# Substitutions in a minibinder against phage tail assembly chaperone G

The target is phage tail assembly chaperone G from Staphylococcaceae, possibly a single domain of it: MSKSITLTNQNGEQKRYHRNNIKGRQAKKGVRLSLRISALSQSTRPEDIEKVEDYLDQAEEFIVKDLYGNQFTMDEFLDGIDGNNYLEFLMLQLTGSDEDAGKGL

The starting design is a 91-residue helical minibinder: QQSIRDKLIELVELAERLLDAMDNGDAEDEDEQERTYEELVELYEDVRDEADGEDDDEDDDLRGQFVFLIRIILHIVRAIRRWIFRRRRRQ

Here is the predicted structure of the unmutated complex.
């Protein structure tokens, strides 16, 4: 859906970053991470809570490094997204429009 | 475990199996992948309709969580559809 992310810096200023086109294998990785997080988020078992934290860490790295090519640091990402909507922001980036306008759809 | 929760987990597992088949499948498996995709869509529609049908649900935490996950899964289903049909168009 979105080809961009907007992060808020320490001064309250918003910056918009646009992600590069990525290969289908990387886009599938984003979908797989979102599926694993979705399934584990429905669990109350303590061991699944640790697993979801590992997948969230992987998703954060994937977004910063693979989707956005280090246009911002991990700290800028984590500090710049709305904490009230953290999971939604993360999951939409994982599943968002990397199949989008670059393919003429 | 609630019925919707169990169906959400089943939906995620089915989607992962489809992705695995797409990664490892040869051309002979394309009909099977399309059949699995159709099952995925039916299950998604079941979950969506069950969640939409309960307007008097006062448990905001559970309902809101499922609505959010259902939206995410819609994006996933659409992405898989594009990958299956775009791949076949190229061939």
């Amino acid at each position: 859906m979105s080809k961009s992310i907007t992060l808020t810096n320490q001064n309250g200023e918003q910056k918009r970053y646009h992600r590069n086109n990525i290969k289908g294998r990387q886009a599938k990785k984003g979908v797989r991470l979102s599926l694993r997080i979705s399934a584990l988020s429905q669990s109350t078992r303590p061991e699944d809570i640790e697993k979801v934290e590992d997948y969230l860490d992987q998703a954060e790295e994937f977004i910063v490094k693979d989707l956005y090519g280090n246009q911002f640091t991990m700290d800028e990402f984590l500090d710049g997204i709305d904490g009230n909507n953290y999971l939604e922001f993360l999951m939409l980036q994982l599943t968002g429009s990397d199949e989008d306008a670059g393919k003429g759809l | 475990q609630q019925s919707i929760r169990d169906k959400l987990i089943e939906l995620v597992e089915l989607a992962e199996r489809l992705l695995d088949a797409m990664d490892n499948g040869d051309a002979e498996d394309e009909d099977e992948q399309e059949r699995t995709y159709e099952e995925l869509v039916e299950l998604y529609e079941d979950v969506r309709d069950e969640a939409d049908g309960e307007d008097d649900d006062e448990d905001d935490d559970l309902r809101g969580q499922f609505v959010f996950l259902i939206r995410i899964i819609l994006h996933i289903v659409r992405a898989i559809r594009r990958w299956i049909f775009r791949r076949r168009r190229r061939q």

In the starting complex, the binder's first and third helices cover a hydrophobic patch formed by target Val31, Leu35, Ala39, Met91 and Leu92. Target Lys28, Arg32 and Arg36 form a basic rim beside it. All structures here are computed, and every binding outcome is a prediction drawn from them, not a measurement.

## Asp29→Leu/Arg86→Glu

All told, this variant is predicted to bind more weakly than the starting design, the initial running best. Neither binder Asp29, in a loop, nor Arg86, in the third helix, has a steady target contact beforehand. The variant has no reliable pose, and contacts do not explain the decline.

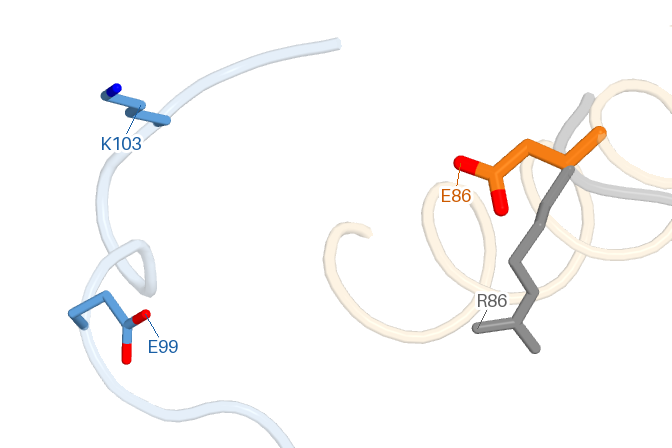
Arg86→Glu near target Glu99 and Lys103, with the old side chain gray, the new one orange and target residues blue. These views use one predicted model apiece and draw its polar contacts as dashes; a bond that most other predictions lack is treated as absent in the text.

## Arg5→Tyr/Asp23→Asn/Phe68→Leu

Consider Arg5→Tyr/Asp23→Asn/Phe68→Leu: predicted affinity falls far below the running best. Originally, binder Arg5 hydrogen-bonds to the backbone of target Gln42, Asp23 forms salt bridges with target Lys28 and Arg32, and Phe68 rests on target Glu88 and Met91. No dependable pose emerges, but neutralizing Asp23 is one plausible cost.

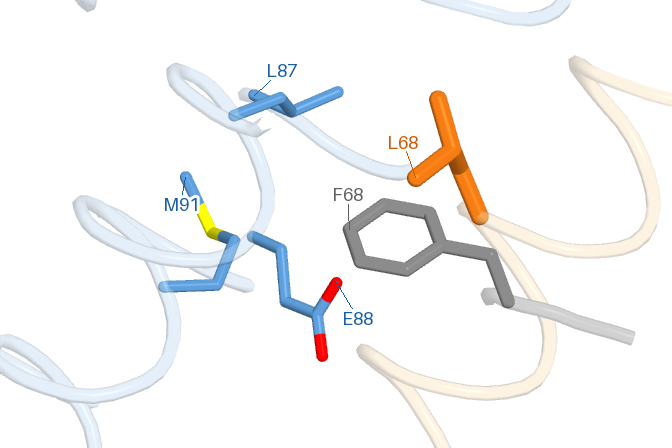
Phe68→Leu with target Leu87, Glu88 and Met91.

## Met22→Phe/Ile72→Leu

Engineered into the running best, Met22→Phe/Ile72→Leu greatly loosens predicted binding. Binder Met22 only grazes target Lys28, while Ile72 nestles against target Met91 and Leu92. Leucine's different branching or phenylalanine's bulk may fit poorly, though the variant's placement is too uncertain to tell.

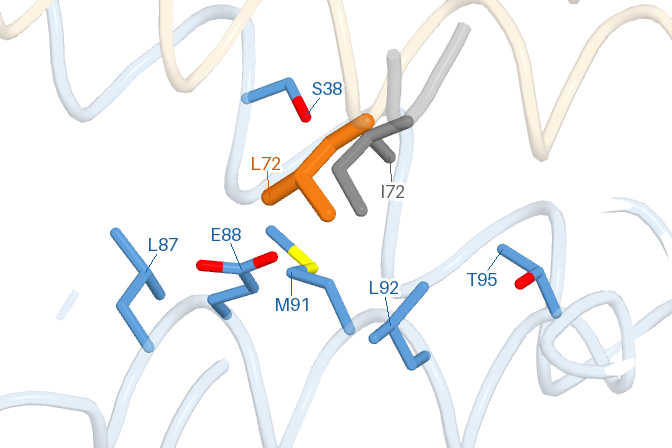
Ile72→Leu with target residues including Met91, Leu92 and Thr95.

## Asp23→Trp/Phe68→His

As long as Asp23→Trp/Phe68→His is included, the binder is expected to underperform the running best badly. Tryptophan cannot replace Asp23's salt bridges with target Lys28 and Arg32, and histidine is more polar than the phenylalanine that meets target Met91. Either could explain the failure to settle into a pose.

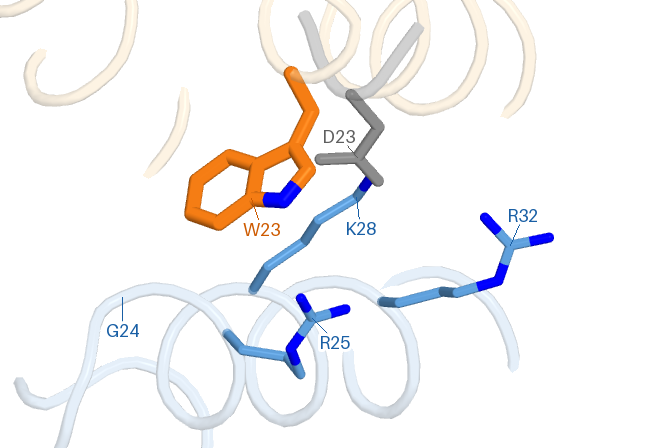
Asp23→Trp with target Gly24, Arg25, Lys28 and Arg32.

## Asp23→Leu/Arg86→Glu

With Asp23→Leu/Arg86→Glu, the binder is predicted to grip the target far worse, and its position is unresolved. Replacing binder Asp23 has now accompanied a large loss with asparagine, tryptophan and leucine alike. This suggests that target Lys28 and Arg32 favor an acidic partner, although no variant isolates the substitution.

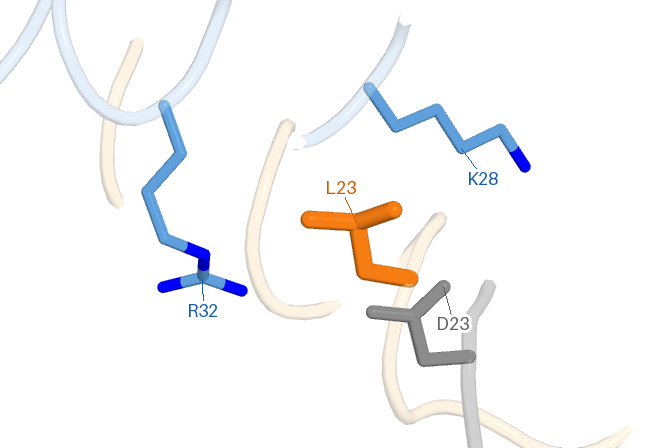
Asp23→Leu with target Lys28 and Arg32.

## Asp20→Ser/Phe66→Tyr

All told, this variant has weaker computed binding and no trustworthy pose. Serine is too short and lacks the charge to reproduce binder Asp20's salt bridge with target Arg32. That seems the likelier cause, since binder Phe66 only brushes target Gln42.

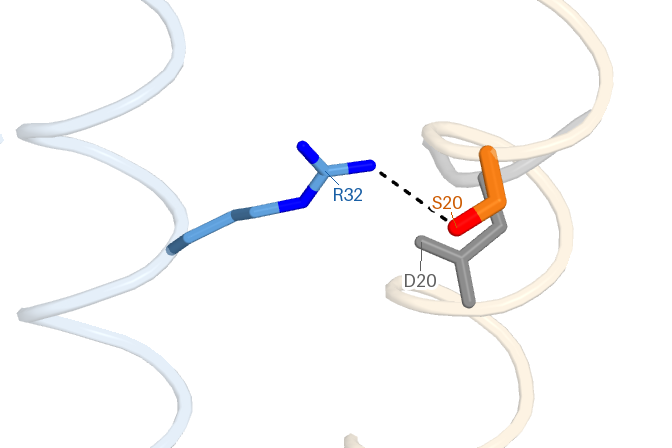
Asp20→Ser with target Arg32.

## Leu19→Phe/Ala79→Met

Consider Leu19→Phe/Ala79→Met: modelled affinity is lowered sharply. In the running best, binder Leu19 lies against target Arg32 and hydrogen-bonds to it through its own backbone, while Ala79 just reaches target Val31. Both replacements are larger and may crowd this helix, but no firm pose is available to confirm it.

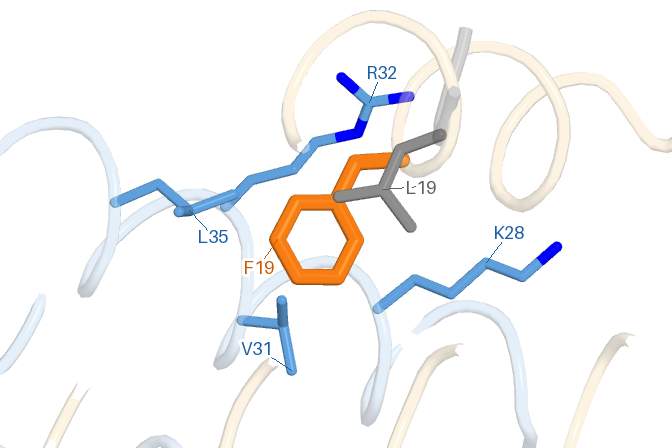
Leu19→Phe, laid onto the earlier design's pose, with target Lys28, Val31, Arg32 and Leu35.

## Phe68→Met/Leu69→Arg

Engineered into the running best, this pair loosens predicted binding and leaves the docking uncertain. Flexible methionine replaces the ring against target Glu88 and Met91. Arginine puts a long, charged chain where binder Leu69 fits against target Ser38 and Gln42, possibly disrupting close packing.

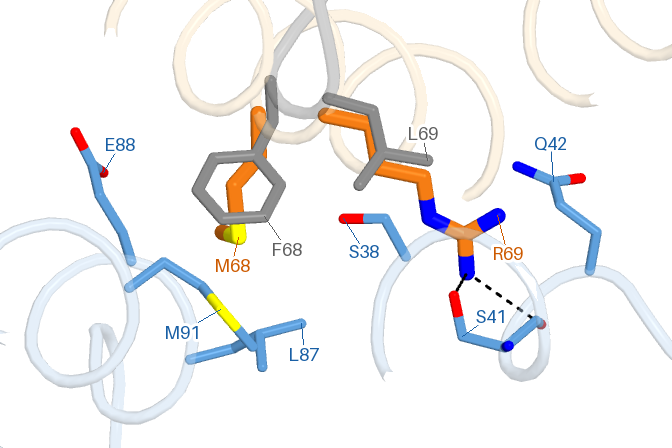
Phe68→Met and Leu69→Arg with target residues including Ser38, Gln42, Glu88 and Met91.

## Gln65→Asn/His75→Arg

As long as Gln65→Asn/His75→Arg is included, the binder is expected to outbind the running best. Binder His75 hardly reaches target Leu92 and Thr95, whereas the longer Arg75 lies against Thr95 and hydrogen-bonds to it and to the backbone of target Gly96. Binder loop position 65 has no steady target contact before or after, so arginine is the probable contributor. Both substitutions are carried forward.

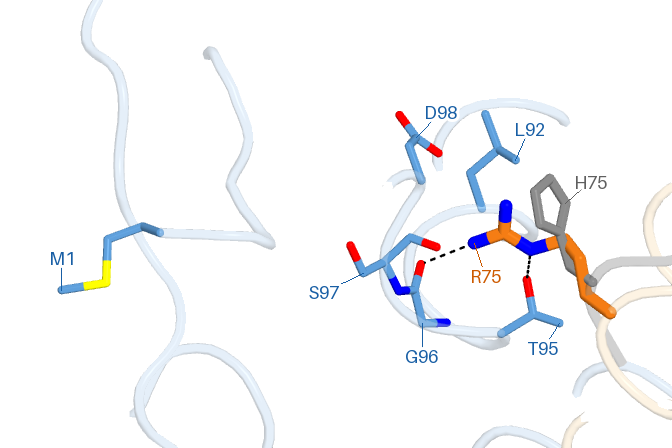
His75→Arg with target residues including Leu92, Thr95 and Gly96.

## Ile9→Thr/Leu69→Glu/Arg75→Lys

With these substitutions, the predicted grip is far worse, and no pose is convincing. Threonine makes binder Ile9's contact with target Ala39 more polar, and glutamate brings charge to Leu69's seat on target Ser38 and Gln42. Lysine keeps Arg75's charge but lacks its broad hydrogen-bonding group. Any of these may contribute.

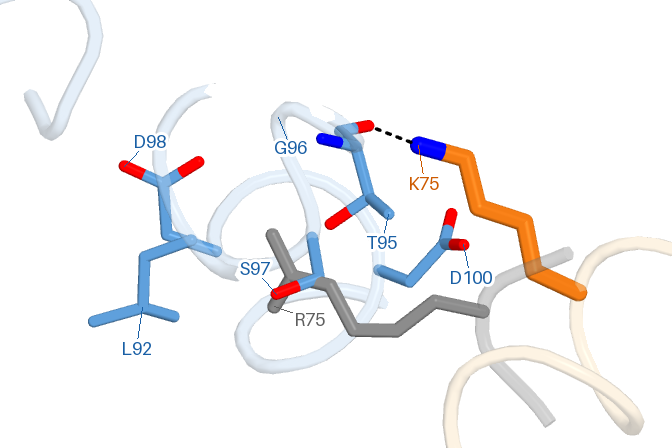
Arg75→Lys with target residues including Thr95, Gly96 and Asp100.

## Asn24→Gln/Phe68→Leu

All told, this variant is predicted to bind more strongly. Binder Phe68 touches target Glu88, Met91 and Leu92; the smaller Leu68 sits against Leu87 and Glu88 instead. Binder Asn65 gains contact with target Leu87, and Arg75 gains Leu92 but loses its Gly96 hydrogen bond. Binder position 24 stays without steady contact.

The third helix may be settling more comfortably, which would suggest that the earlier loss involving Phe68→Leu came from its companion substitutions. This variant becomes the running best.

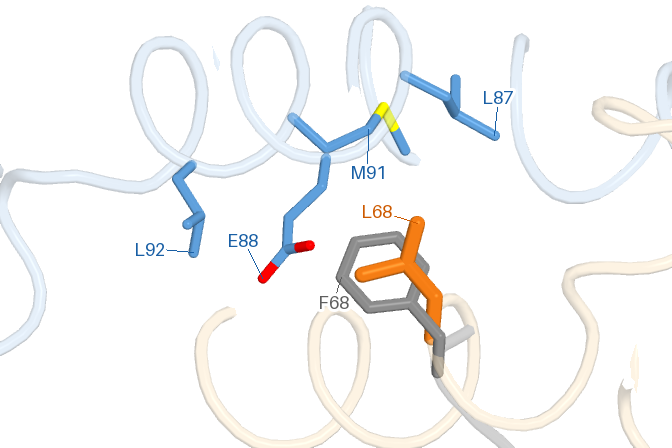
Phe68→Leu with target Leu87, Glu88, Met91 and Leu92.

## Ile76→Tyr/Arg78→His

Consider Ile76→Tyr/Arg78→His: computed affinity drops steeply, with no clear pose. Binder Ile76 sits among target Val31, Leu35 and Thr95, where tyrosine may be too large. Histidine is also unlikely to keep Arg78's salt bridge with target Asp100 or its hydrogen bonds to the backbone of Lys103 and Gly104.

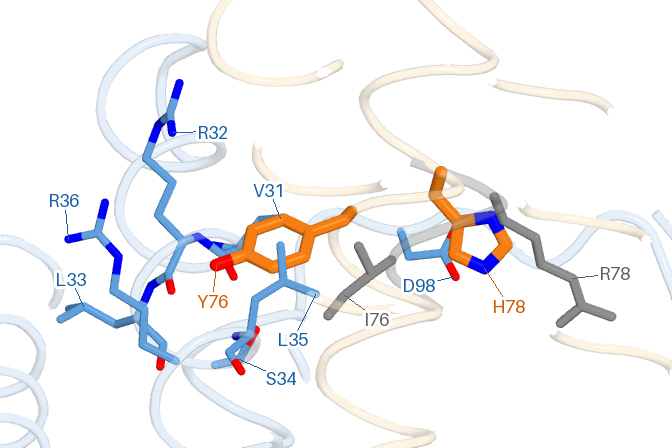
Ile76→Tyr and Arg78→His, laid onto the earlier design's pose, with target residues including Val31, Leu35 and Asp98.

## Tyr44→Ile/Val77→Ile

Engineered into the running best, Tyr44→Ile/Val77→Ile greatly loosens modelled binding. Binder Tyr44, in the second helix, supports the target's terminal Leu105, which Val77 touches lightly. The variant cannot be placed reliably, but losing the ring and enlarging Val77 could distort that resting place.

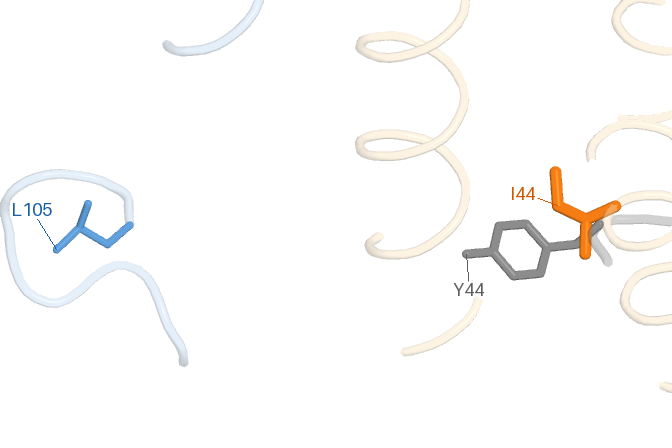
Tyr44→Ile with target Leu105.

## Glu16→Gln/Leu19→Met

As long as this pair is included, the binder is expected to fall far short of the running best. Binder Gln16 keeps Glu16's contact with target Leu35 but loses both the packing and the salt bridge with Arg36. Met19 retains Leu19's contacts with target Arg32 and adds Val31, while binder Asn65 loses target Leu87. Disengagement from Arg36 may matter, though methionine's share is unknown.

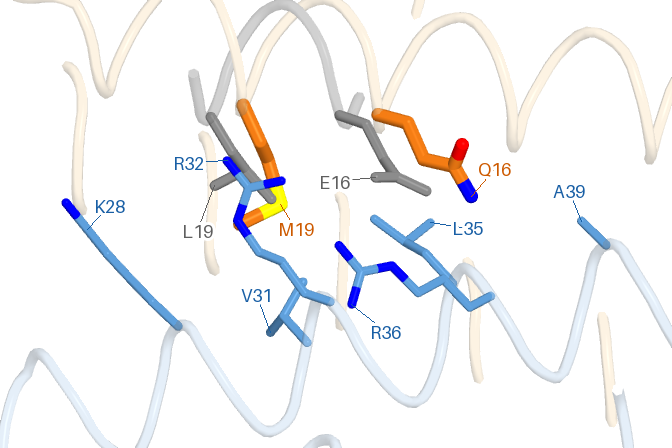
Glu16→Gln and Leu19→Met with target residues including Val31, Arg32, Leu35 and Arg36.

## Leu74→Ser/Arg81→Leu

With Leu74→Ser/Arg81→Leu, the binder is predicted to grip far worse and finds no definite pose. Binder Leu74 presses against target Leu105, and Arg81 hydrogen-bonds to that residue's backbone. Serine offers little hydrophobic surface and leucine's side chain cannot hydrogen-bond, so the target's tail plausibly loses its hold.

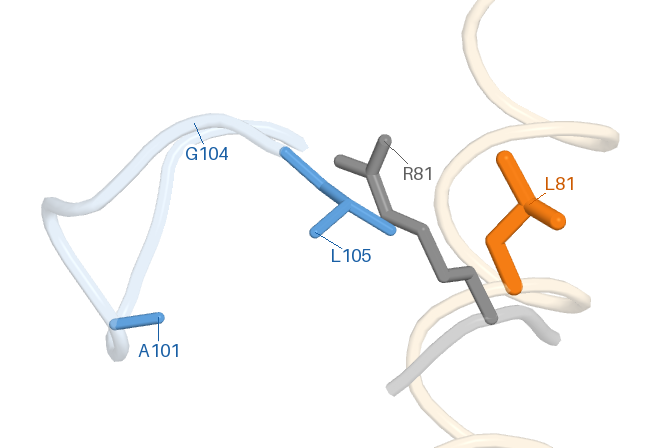
Arg81→Leu with target Ala101, Gly104 and Leu105.

## Leu68→Phe/Ile76→Leu

All told, this variant has much weaker predicted binding and an unsettled pose. Phenylalanine reverses the accepted substitution beside target Leu87 and Glu88. Leucine matches binder Ile76 in size but branches farther from the backbone, which may fit poorly against target Val31, Leu35 and Thr95.

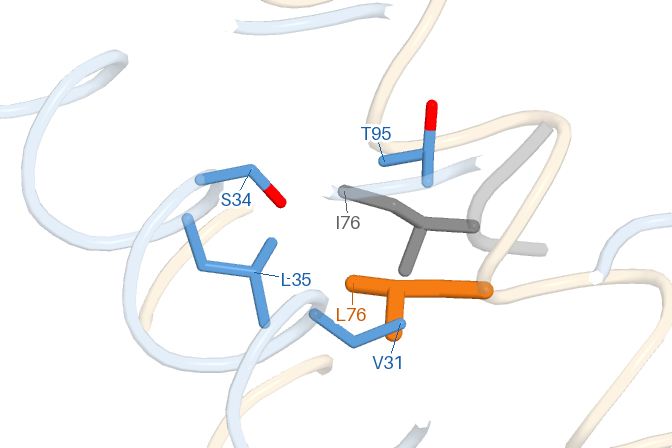
Ile76→Leu, laid onto the earlier design's pose, with target Val31, Ser34, Leu35 and Thr95.

## Val12→Lys/Arg75→Gln

Consider Val12→Lys/Arg75→Gln: expected affinity is lowered greatly, and the arrangement of the complex is uncertain. Lysine brings charge to binder Val12's hydrophobic contact with target Leu35 and Ala39, probably at a cost. Glutamine may also be too short to reproduce Arg75's packing on target Leu92 and hydrogen bonding with Thr95.

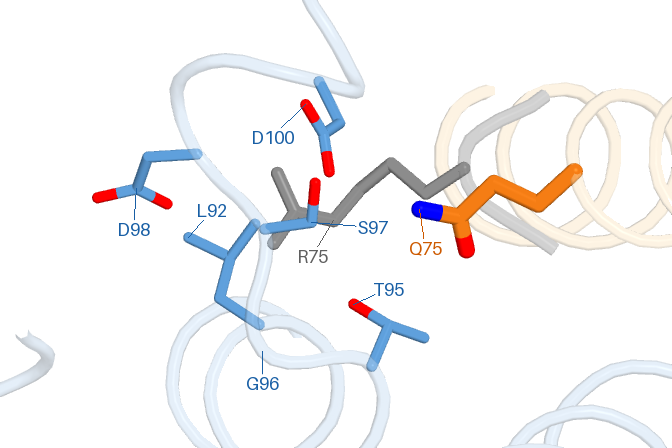
Arg75→Gln with target residues including Leu92, Thr95 and Gly96.

## Glu16→Leu/Met22→Ile/Ile76→Val

Engineered into the running best, these substitutions tighten predicted binding. Binder Leu16 gives up the salt bridge with target Arg36 but packs against Arg32 as well as Leu35 and Arg36. Unlike glutamine, it covers the arginines, suggesting that packing can stand in for charge here.

Binder Ile22 skims target Lys28, where Met22 has no steady contact in the running best. Val76 loses target Thr95 but keeps Val31 and Leu35, along with isoleucine's branching near the backbone. No substitution can be credited alone, and all are kept.

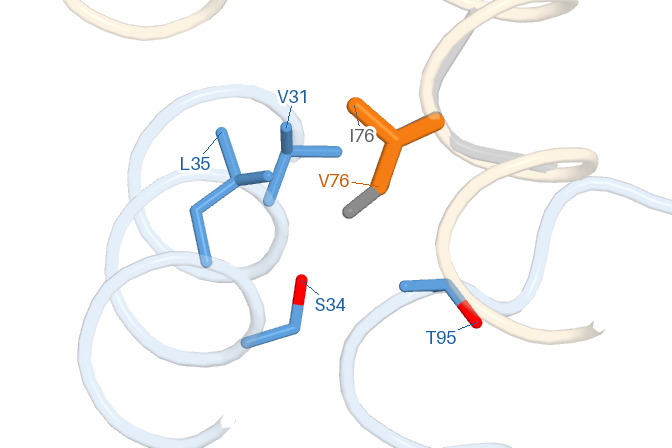
Ile76→Val with target Val31, Ser34, Leu35 and Thr95.

## The resulting design

The last variant is the overall best, with a confidently modelled interface and far stronger predicted binding than the start. It carries Glu16→Leu/Met22→Ile/Asn24→Gln/Gln65→Asn/Phe68→Leu/His75→Arg/Ile76→Val.

Final sequence: QQSIRDKLIELVELALRLLDAIDQGDAEDEDEQERTYEELVELYEDVRDEADGEDDDEDDDLRGNFVLLIRIILRVVRAIRRWIFRRRRRQ

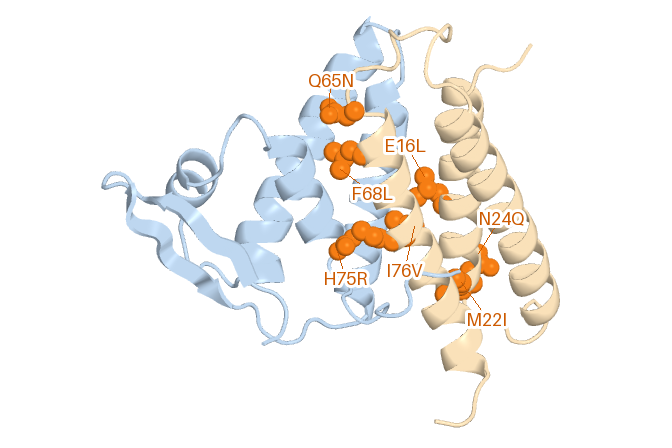
The whole final complex, with the target pale blue, the binder pale orange and side chains that differ from the start as orange spheres.

## What the target wants

The predictions favor compact hydrophobic side chains over the target's helices: binder Ile9, Val12, Ala15, Leu16, Leu19 and Val76 along target Val31 to Ala39, with Leu68, Leu69 and Ile72 continuing toward Gln42, Leu87 and Met91. Binder Trp83 covers target Ala27, Lys28 and Val31.

At the edges, they favor acidic binder Asp20 and Asp23 facing target Lys28 and Arg32, and a long Arg75 across target Leu92 and Thr95. Binder Arg78, Arg81 and Arg82 hold the target's tail from Asp100 onward, while Val41, Tyr44, Leu74 and Val77 cradle its Leu105.

Because every variant combines substitutions, the cautions are inferences. The predictions disfavor neutralizing binder positions 20 and 23, placing charge at 12 or 69, putting aromatic bulk at 19 or 76, and removing the side chains that hold the target's tail.